The target is 7,8-dihydroneopterin aldolase from Streptococcus.

Target sequence: MDQLQIKDLEIFAYHGLFPSEKELGQKFVISAILSYDMTKAATDLDLTASVHYGELCQQWTTWFQETTEDLIETVAYKLVERTFEAYPLVQEIKLELKKTLGASAFAARYLLSDHPSPQATGFYRPGKQYGR

Starting binder: GRRLIDNPAAIAALFANPDELLRRVRSVTRSFRFPSDRIRDPERFAREAAELIQRSNPSGRVTATLEYLPDGRILLRYEVSR

Predicted structure:
Amino acid sequence: MDQLQIKDLEIFAYHGLFPSEKELGQKFVISAILSYDMTKAATDLDLTASVHYGELCQQWTTWFQETTEDLIETVAYKLVERTFEAYPLVQEIKLELKKTLGASAFAARYLLSDHPSPQATGFYRPGKQYGR
Amino acid sequence: GRRLIDNPAAIAALFANPDELLRRVRSVTRSFRFPSDRIRDPERFAREAAELIQRSNPSGRVTATLEYLPDGRILLRYEVSR
């Protein structure tokens, strides 16, 4: 599949379990790889089949700041769910979300075709590789 | 008949961004797989698209790679970074 990769989108927000995180906020960093079938766009160079990365980044910023969550895995899941809804050609999203305070990270791989599950398919810590 | 893929500007349009977004994002990378028999001069096409991407992103660094795949496609990869 063809891919769009976004590295290090910075967003300030108040997510976190600890009171200091919710009160003071911090910078979060999002990186992602979106995979989708661009065969029609690539063969015919039809831009209507493409994901506009600028709109995506602005939309992610808005969605990321609309709520405050205890767990970054919750906000990541909500972000991805809305992305699949808004961009139906996207079939897979690999997403990494980092908190800059305490230098921790969450990463997961999401498939459009997965059967319903309340749980994310995986978490990683710094130094761990994504599953395929 | 088959149509040739001969418009590198359409690839460059996928990288059209406001400068503000590039200040908030370290890099954006896109990859494309094209049938190699649909592009008359793949190396020239890839180079021309990269030049147009650079014009659309004057403050960015543009890198481009072209690979010939075993299945008869070419893989074009473009990155724009701060």
């Amino acid at each position: 599949m063809d891919q769009l990769q976004i590295k290090d989108l910075e967003i300030f927000a108040y997510h976190g379990l600890f009171p200091s995180e919710k009160e003071l906020g911090q910078k979060f960093v999002i990186s992602a790889i979106l995979s989708y079938d661009m065969t029609k766009a690539a063969t015919d160079l039809d831009l209507t089949a493409s994901v506009h990365y600028g709109e995506l980044c602005q939309q992610w910023t808005t969605w990321f700041q609309e709520t405050t969550e205890d767990l970054i895995e919750t906000v990541a899941y909500k972000l991805v769910e809305r992305t699949f809804e808004a961009y139906p050609l996207v079939q897979e999203i690999k997403l990494e979300l980092k908190k800059t305070l305490g230098a921790s990270a969450f990463a997961a791989r999401y498939l459009l075709s997965d059967h319903p599950s309340p749980q994310a398919t995986g978490f990683y810590r710094p130094g761990k590789q994504y599953g395929r | 008949g088959r149509r040739l893929i001969d418009n590198p500007a359409a690839i460059a349009a996928l990288f059209a961004n406001p400068d503000e977004l590039l200040r908030r994002v370290r890099s954006v990378t896109r990859s494309f797989r094209f049938p190699s028999d649909r592009i008359r001069d793949p190396e020239r096409f890839a180079r021309e698209a990269a030049e147009l991407i650079q014009r659309s992103n004057p403050s960015g660094r543009v890198t481009a790679t072209l690979e010939y795949l075993p299945d008869g496609r070419i893989l074009l990869r473009y990155e724009v970074s701060r």

All structures and binding changes here are computed predictions, not measurements.

## Candidate 1: R24Y, R30W

Binder R24 lies against target L9 and T61 and hydrogen-bonds to T61 and the E10 backbone. Binder R30 touches target L4 and hydrogen-bonds to Y36, S50 and the V51 backbone. Applied to the starting design, R24Y with R30W is predicted to be binding-neutral, and neither is kept. Y24 retains only the backbone pairing with target E10, while W30 rests on target L4, Y36 and V51. Aromatic packing may offset the lost hydrogen bonds.

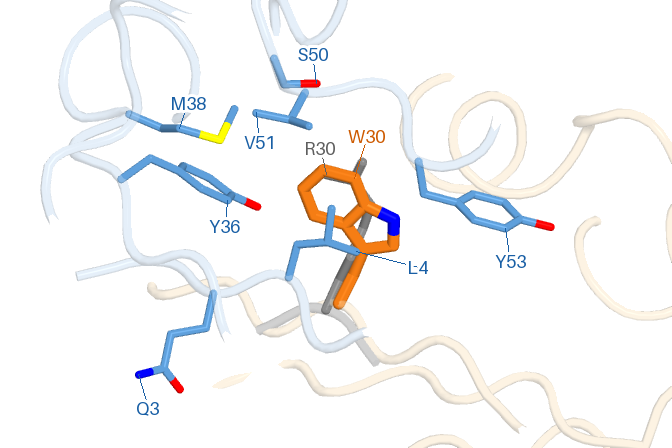
R30W near target L4, Y36 and V51, with the old side chain gray, the new one orange and target residues blue. Only one of the repeated predictions is pictured each time, with dashes for its possible hydrogen bonds; the text counts only contacts that most of the models share.

## Candidate 2: P35I

Binder P35, in the first strand, has no stable contact with the target. According to the model, P35I leaves binding essentially unaffected and is dropped. Isoleucine finds no partner either.

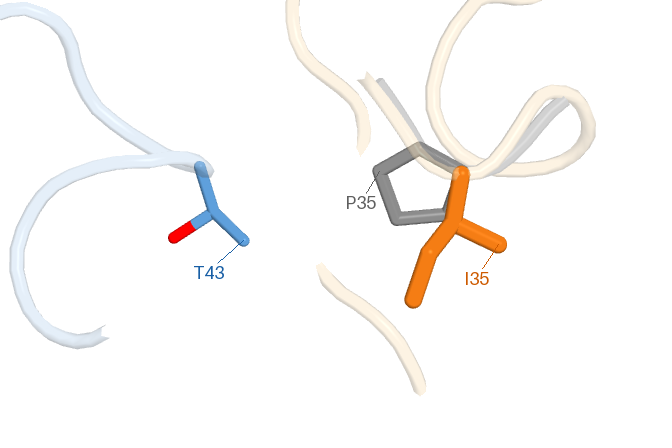
P35I with target T43.

## Candidate 3: R38A

Binder R38 sits in a loop, free of lasting target contacts. For the R38A variant, predicted affinity holds steady, so the running best stands. Alanine also stays clear of the target, and some packing elsewhere on target L45 and I6 disappears without evident cost.

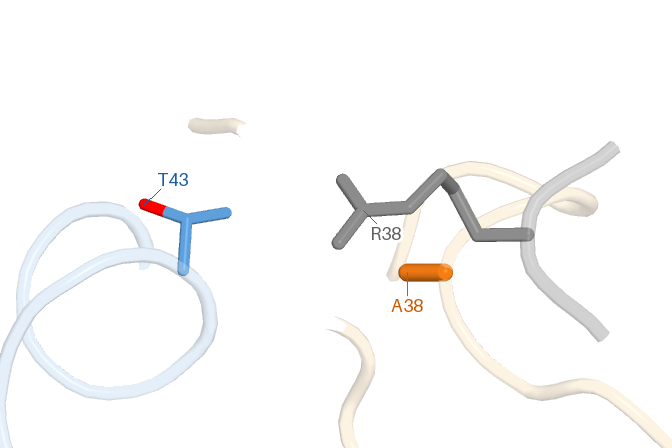
R38A with target T43.

## Candidate 4: R33Y

Binder R33 hydrogen-bonds to the target's M1 backbone and, through its own backbone, to D2. The predicted call is that R33Y enhances binding, making it the running best. Tyrosine keeps the bond to target D2 and packs against M1 and D2. Its ring probably covers the target's N-terminus better than a flexible arginine does.

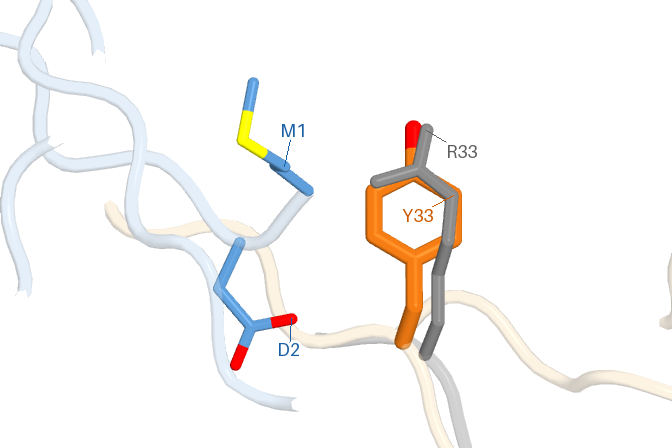
R33Y beside target M1 and D2.

## Candidate 5: L4M, A16P

Both are binder loop positions: L4 makes no consistent contact, and A16 grazes target H52 and Y53. Per the model, the pair probably boosts affinity, and both edits carry forward. M4 remains unengaged, whereas P16 packs against target H52 and Y53, with a backbone hydrogen bond to Y53. Proline plausibly stiffens the loop against these rings, though its contribution is not isolated.

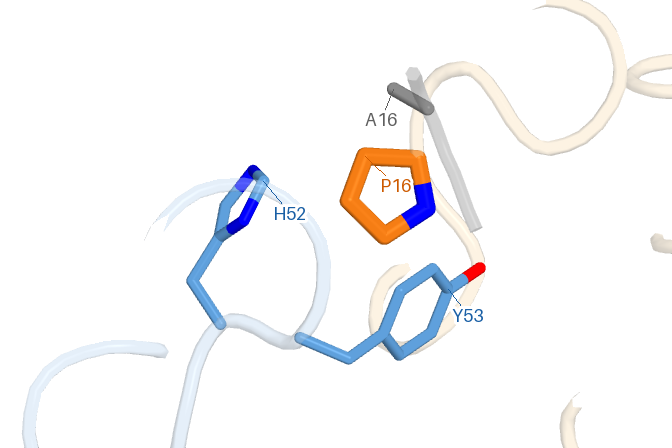
A16P beside target H52 and Y53.

## Candidate 6: P18Q, V25M, S31I, Y78F

Binder P18 brushes target Y53, V25 touches target L9, S31 pairs its backbone with target Q3, and Y78 is off the interface. Applied to the running best, these edits are predicted to favor binding, and all are kept. Q18 settles on target Y53 and G54, and M25 spans target I6 and L9. I31 preserves the pairing, and F78 stays uninvolved. Longer reach at 18 and 25 may explain the gain, but the edits share the credit.

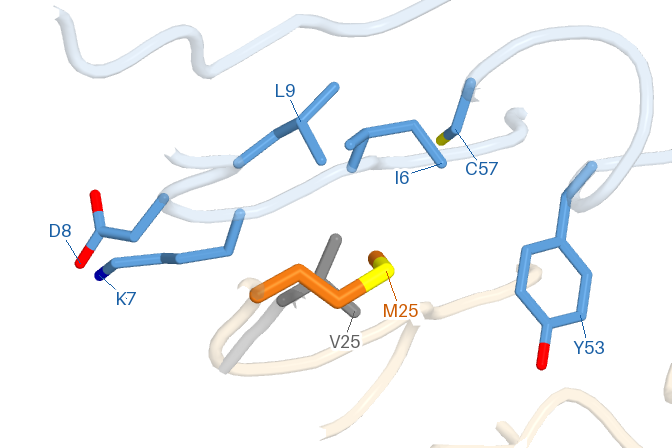
V25M among target I6, L9, Y53 and C57.

## Candidate 7: A10D, M25W

Binder A10, in the first helix, nestles against target A42 and L45, while M25 contacts target I6 and L9. According to the model, A10D with M25W sharply decreases binding, and the pair is discarded. D10 only skims target L47, and binder I11 and L14 lose their hold on target A42 and A41. W25 leaves target I6 for Y53 and C57, keeping L9. A carboxylate on a nonpolar patch or an ill-fitting indole could be responsible.

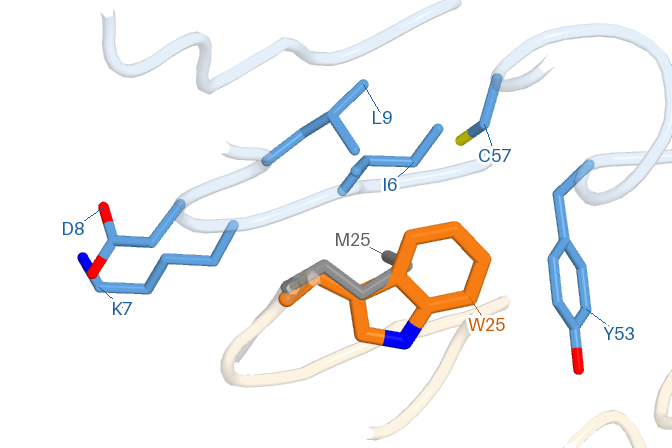
M25W among target I6, L9, Y53 and C57.

## Candidate 8: R3A, Q18F, V28A, Y33Q

Binder R3 forms a salt bridge with target D44. Binder Q18 contacts target Y53 and G54, V28 contacts I6 and Y53, and Y33 covers M1. For this variant, predicted affinity declines steeply, and nothing is kept. A3 and F18 lose touch with the target, A28 no longer reaches I6, and Q33 retains just its backbone bond to D2. The losses may add up, and no single edit can be blamed.

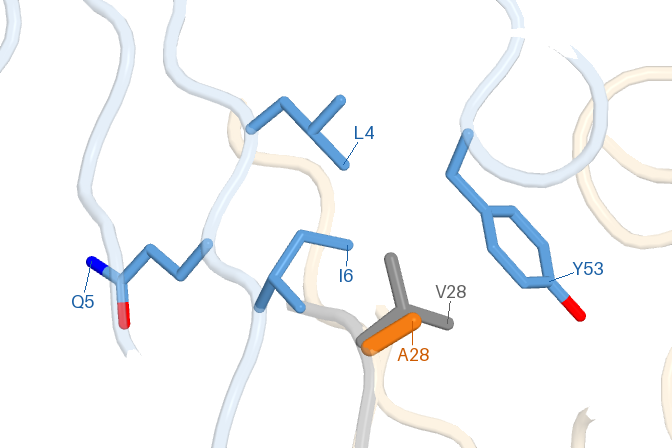
V28A near target I6 and Y53.

## Candidate 9: A9S, L14E, S27A, R30T

Binder A9 grazes target L45, L14 rests on target A41, and S27 pairs its backbone with target K7. Binder R30 bonds to target Y36, S50 and V51. The predicted call is reduced binding, so the running best stays. S9 loses contact, A27 keeps its pairing, and E14 trades packing for a hydrogen bond to target S50. T30 merely brushes target Q3 and L4. Unlike the earlier tryptophan, threonine puts little in place of arginine's bonds, which may contribute alongside the new charge at 14.

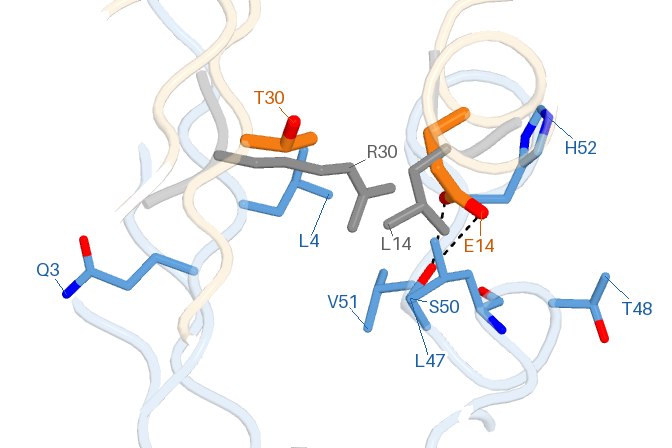
R30T and L14E near target Q3, L4, S50 and V51.

## Candidate 10: L14I

Binder L14 leans on target A41 from the first helix. Per the model, L14I probably does not alter affinity, and leucine stays. Isoleucine makes the same contact, suggesting that nonpolar character matters more here than branching.

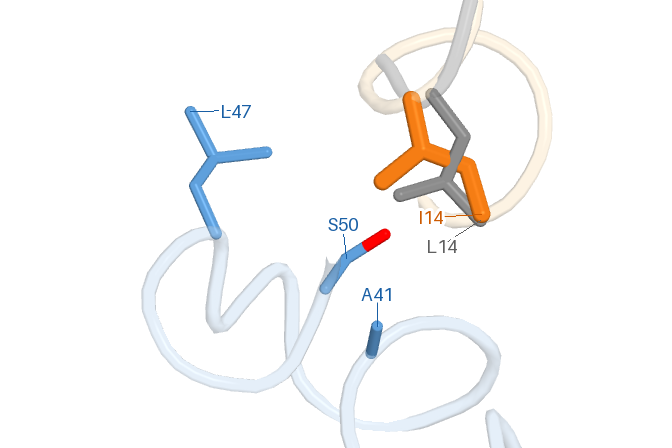
L14I near target A41, L47 and S50.

## Candidate 11: S27A, V28F, T29G, F32T

In the binder's first strand, S27 and T29 pair with the backbone of target K7 and Q5. Binder V28 packs against target I6 and Y53, and F32 against target M38 and A42. Applied to the running best, the set is predicted to disfavor binding strongly and is rejected. The model cannot place this binder reliably, so its contacts are unknown. Glycine may loosen the strand, F28 may crowd it, and T32 gives up a large nonpolar surface.

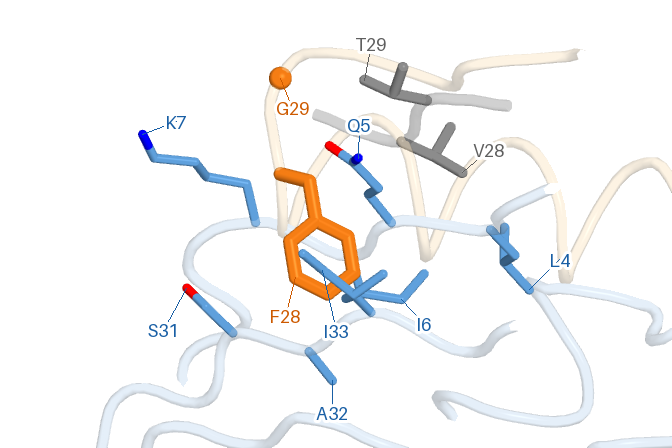
V28F and T29G laid onto the earlier design's pose, near target L4, Q5, I6 and K7.

## Candidate 12: R26N

Binder R26 pairs its backbone with target K7, lies along K7 and D8, and forms a salt bridge with D8. According to the model, R26N leaves binding about the same and is not adopted. Asparagine preserves everything except the salt bridge, which therefore looks dispensable.

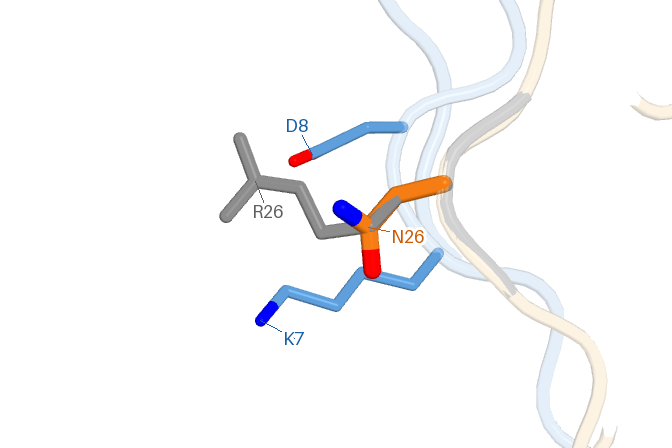
R26N beside target K7 and D8.

## Candidate 13: M25I, R26K, G60A, R73Q

Binder M25 and R26 together cover target I6 through L9, while binder G60 and R73 have no lasting contacts. For this variant, predicted affinity holds steady, leaving the running best unchanged. I25 still reaches target I6 and L9, K26 keeps its pairing and packing without the salt bridge, and A60 and Q73 remain unengaged. Another aliphatic side chain seems to serve at 25.

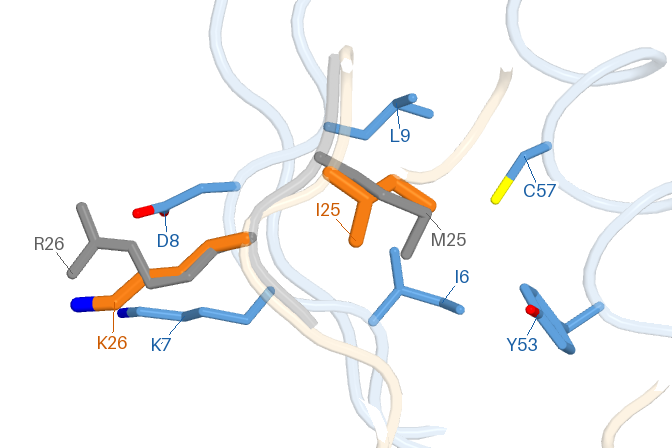
M25I and R26K along target I6, K7, D8 and L9.

## Candidate 14: M25H

Binder M25 reaches from its loop to target I6 and L9. The predicted call is that M25H greatly reduces binding, so methionine stays. Histidine touches target L9 but misses I6, and binder L21 comes off target Y53. Valine also missed I6 before candidate 6, so that loss may not be the whole explanation. A rigid, polar ring probably suits this greasy site poorly.

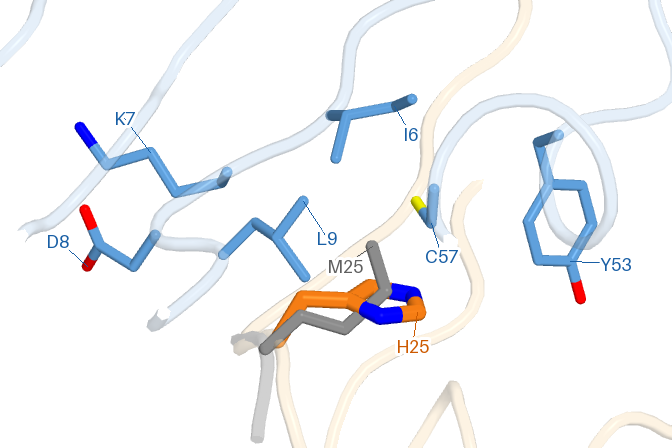
M25H among target I6, L9, Y53 and C57.

## Candidate 15: R3Y, L14M, L21M, Y33Q

Binder R3 bridges to target D44, L14 touches target A41, L21 packs against target Y53 and C57, and Y33 covers target M1. Per the model, the combination probably leaves affinity where it was, and it is not kept. Y3 moves onto target T39 and T43, M14 spreads across target A41, A42 and S50, and M21 shifts to target C57 and Q58. Q33 again loses M1. New packing may balance the losses, so neither R3 nor Y33 appears indispensable.

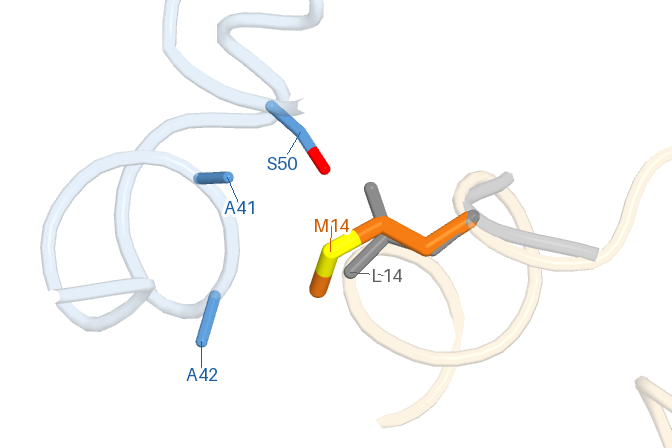
L14M near target A41, A42 and S50.

## Candidate 16: I31V

Binder I31 engages target Q3 through backbone hydrogen bonding. Applied to the running best, I31V is predicted to be binding-neutral, and isoleucine remains. Valine keeps the pairing, as expected of another β-branched residue suited to a strand.

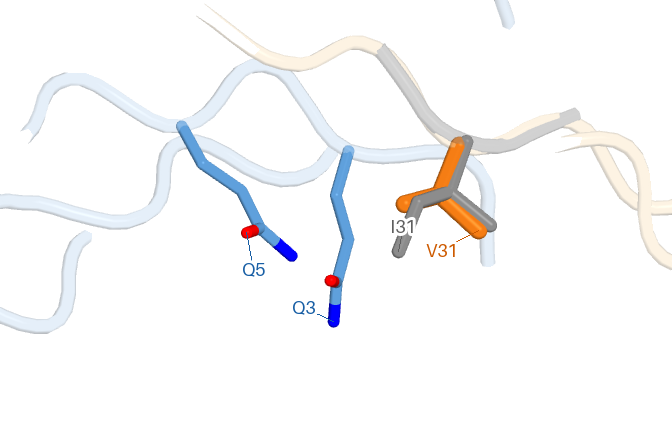
I31V near target Q3 and Q5.

## Candidate 17: P16S, R24L, I31H, F32I

Binder P16 contacts target H52 and Y53, and R24 engages target L9, E10 and T61. Binder I31 pairs with target Q3, and F32 sits on target M38 and A42. According to the model, these edits severely decrease binding, and none survives. S16 barely reaches its partners, L24 keeps only its backbone pairing, and H31 adds contact with target Q3. I32 just grazes target D2, and the binder's first helix loses packing on target A41 and A42. Since R24Y shed the same contacts in a neutral candidate, positions 16 and 32 are the likelier suspects.

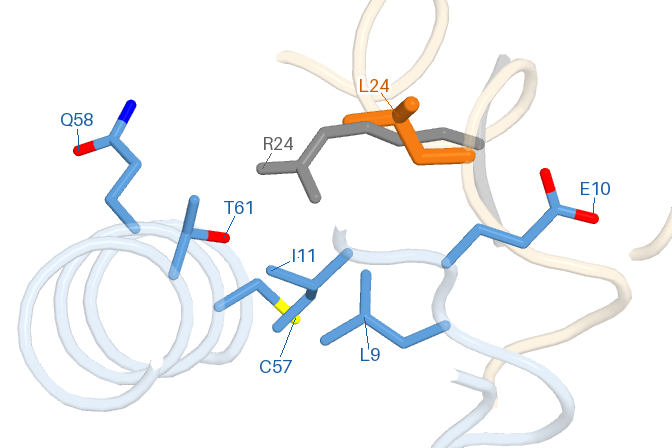
R24L near target L9, E10 and T61.

## Candidate 18: L21M, R26W, R30K, F32H

Binder L21 contacts target Y53 and C57, and R26 contacts target K7 and D8. Binder R30 bonds to target Y36, S50 and V51, and F32 covers target M38 and A42. For this variant, predicted affinity falls sharply, and the edits are dropped. M21 shifts as in candidate 15, W26 loses target D8, and K30 reproduces arginine's contacts. H32 abandons the nonpolar patch to hydrogen-bond with target D2, and binder A10 loses target A42 and L45. Every replacement of F32 accompanies a large predicted loss, which implicates it, though it is never edited alone.

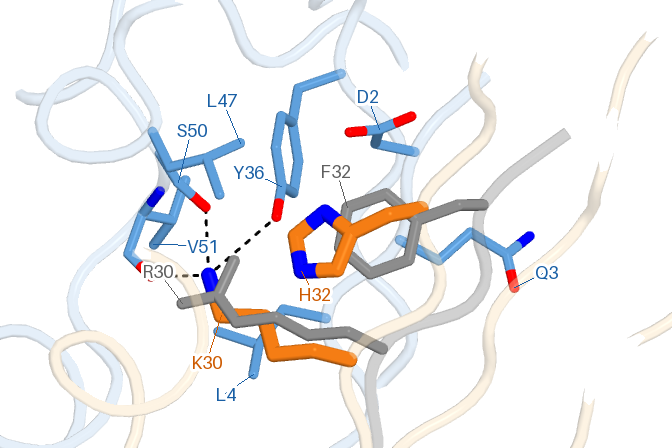
R30K and F32H near target D2, Y36, S50 and V51.

## What the target wants

The overall best is candidate 6, carrying L4M, A16P, P18Q, V25M, S31I, R33Y and Y78F. It has a confidently modelled interface and is predicted to bind far better than the start.

Final binder: GRRMIDNPAAIAALFPNQDELLRRMRSVTRIFYFPSDRIRDPERFAREAAELIQRSNPSGRVTATLEYLPDGRILLRFEVSR

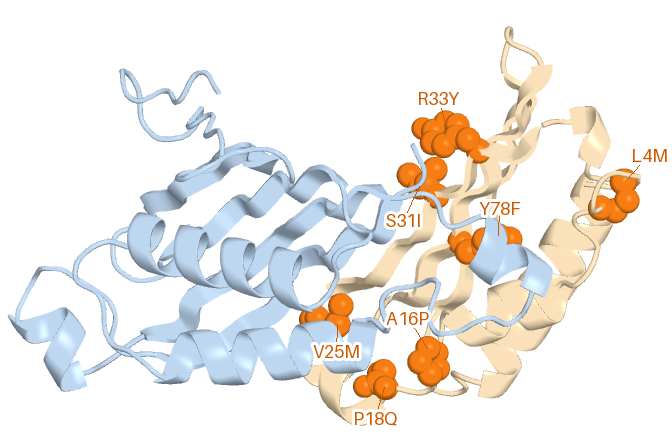
The final complex, target pale blue and binder pale orange, with side chains that differ from the start as orange spheres.

The predictions favor a binder strand, residues 26 to 33, that pairs with the target's N-terminal strand, flanked by nonpolar packing. The clearest preferences come from single edits: tyrosine over arginine at binder 33, against target M1, and methionine over histidine at 25, against target I6 and L9. Isoleucine also appears acceptable at 25.

Grouped edits suggest keeping binder V28 on target I6 and Y53, F32 on target M38 and A42, and P16 and Q18 around target Y53. They also favor nonpolar residues at binder 10 and 14, facing target A41, A42 and L45, and a long or bulky side chain at 30, reaching target Y36.

The salt bridge from binder 26 seems optional, and the tested edits at 35 and 38 offer no predicted gain. The changes to avoid are rings at 25 and, less certainly, acidic residues at 10 or 14, glycine within the paired strand, and smaller or polar replacements for F32.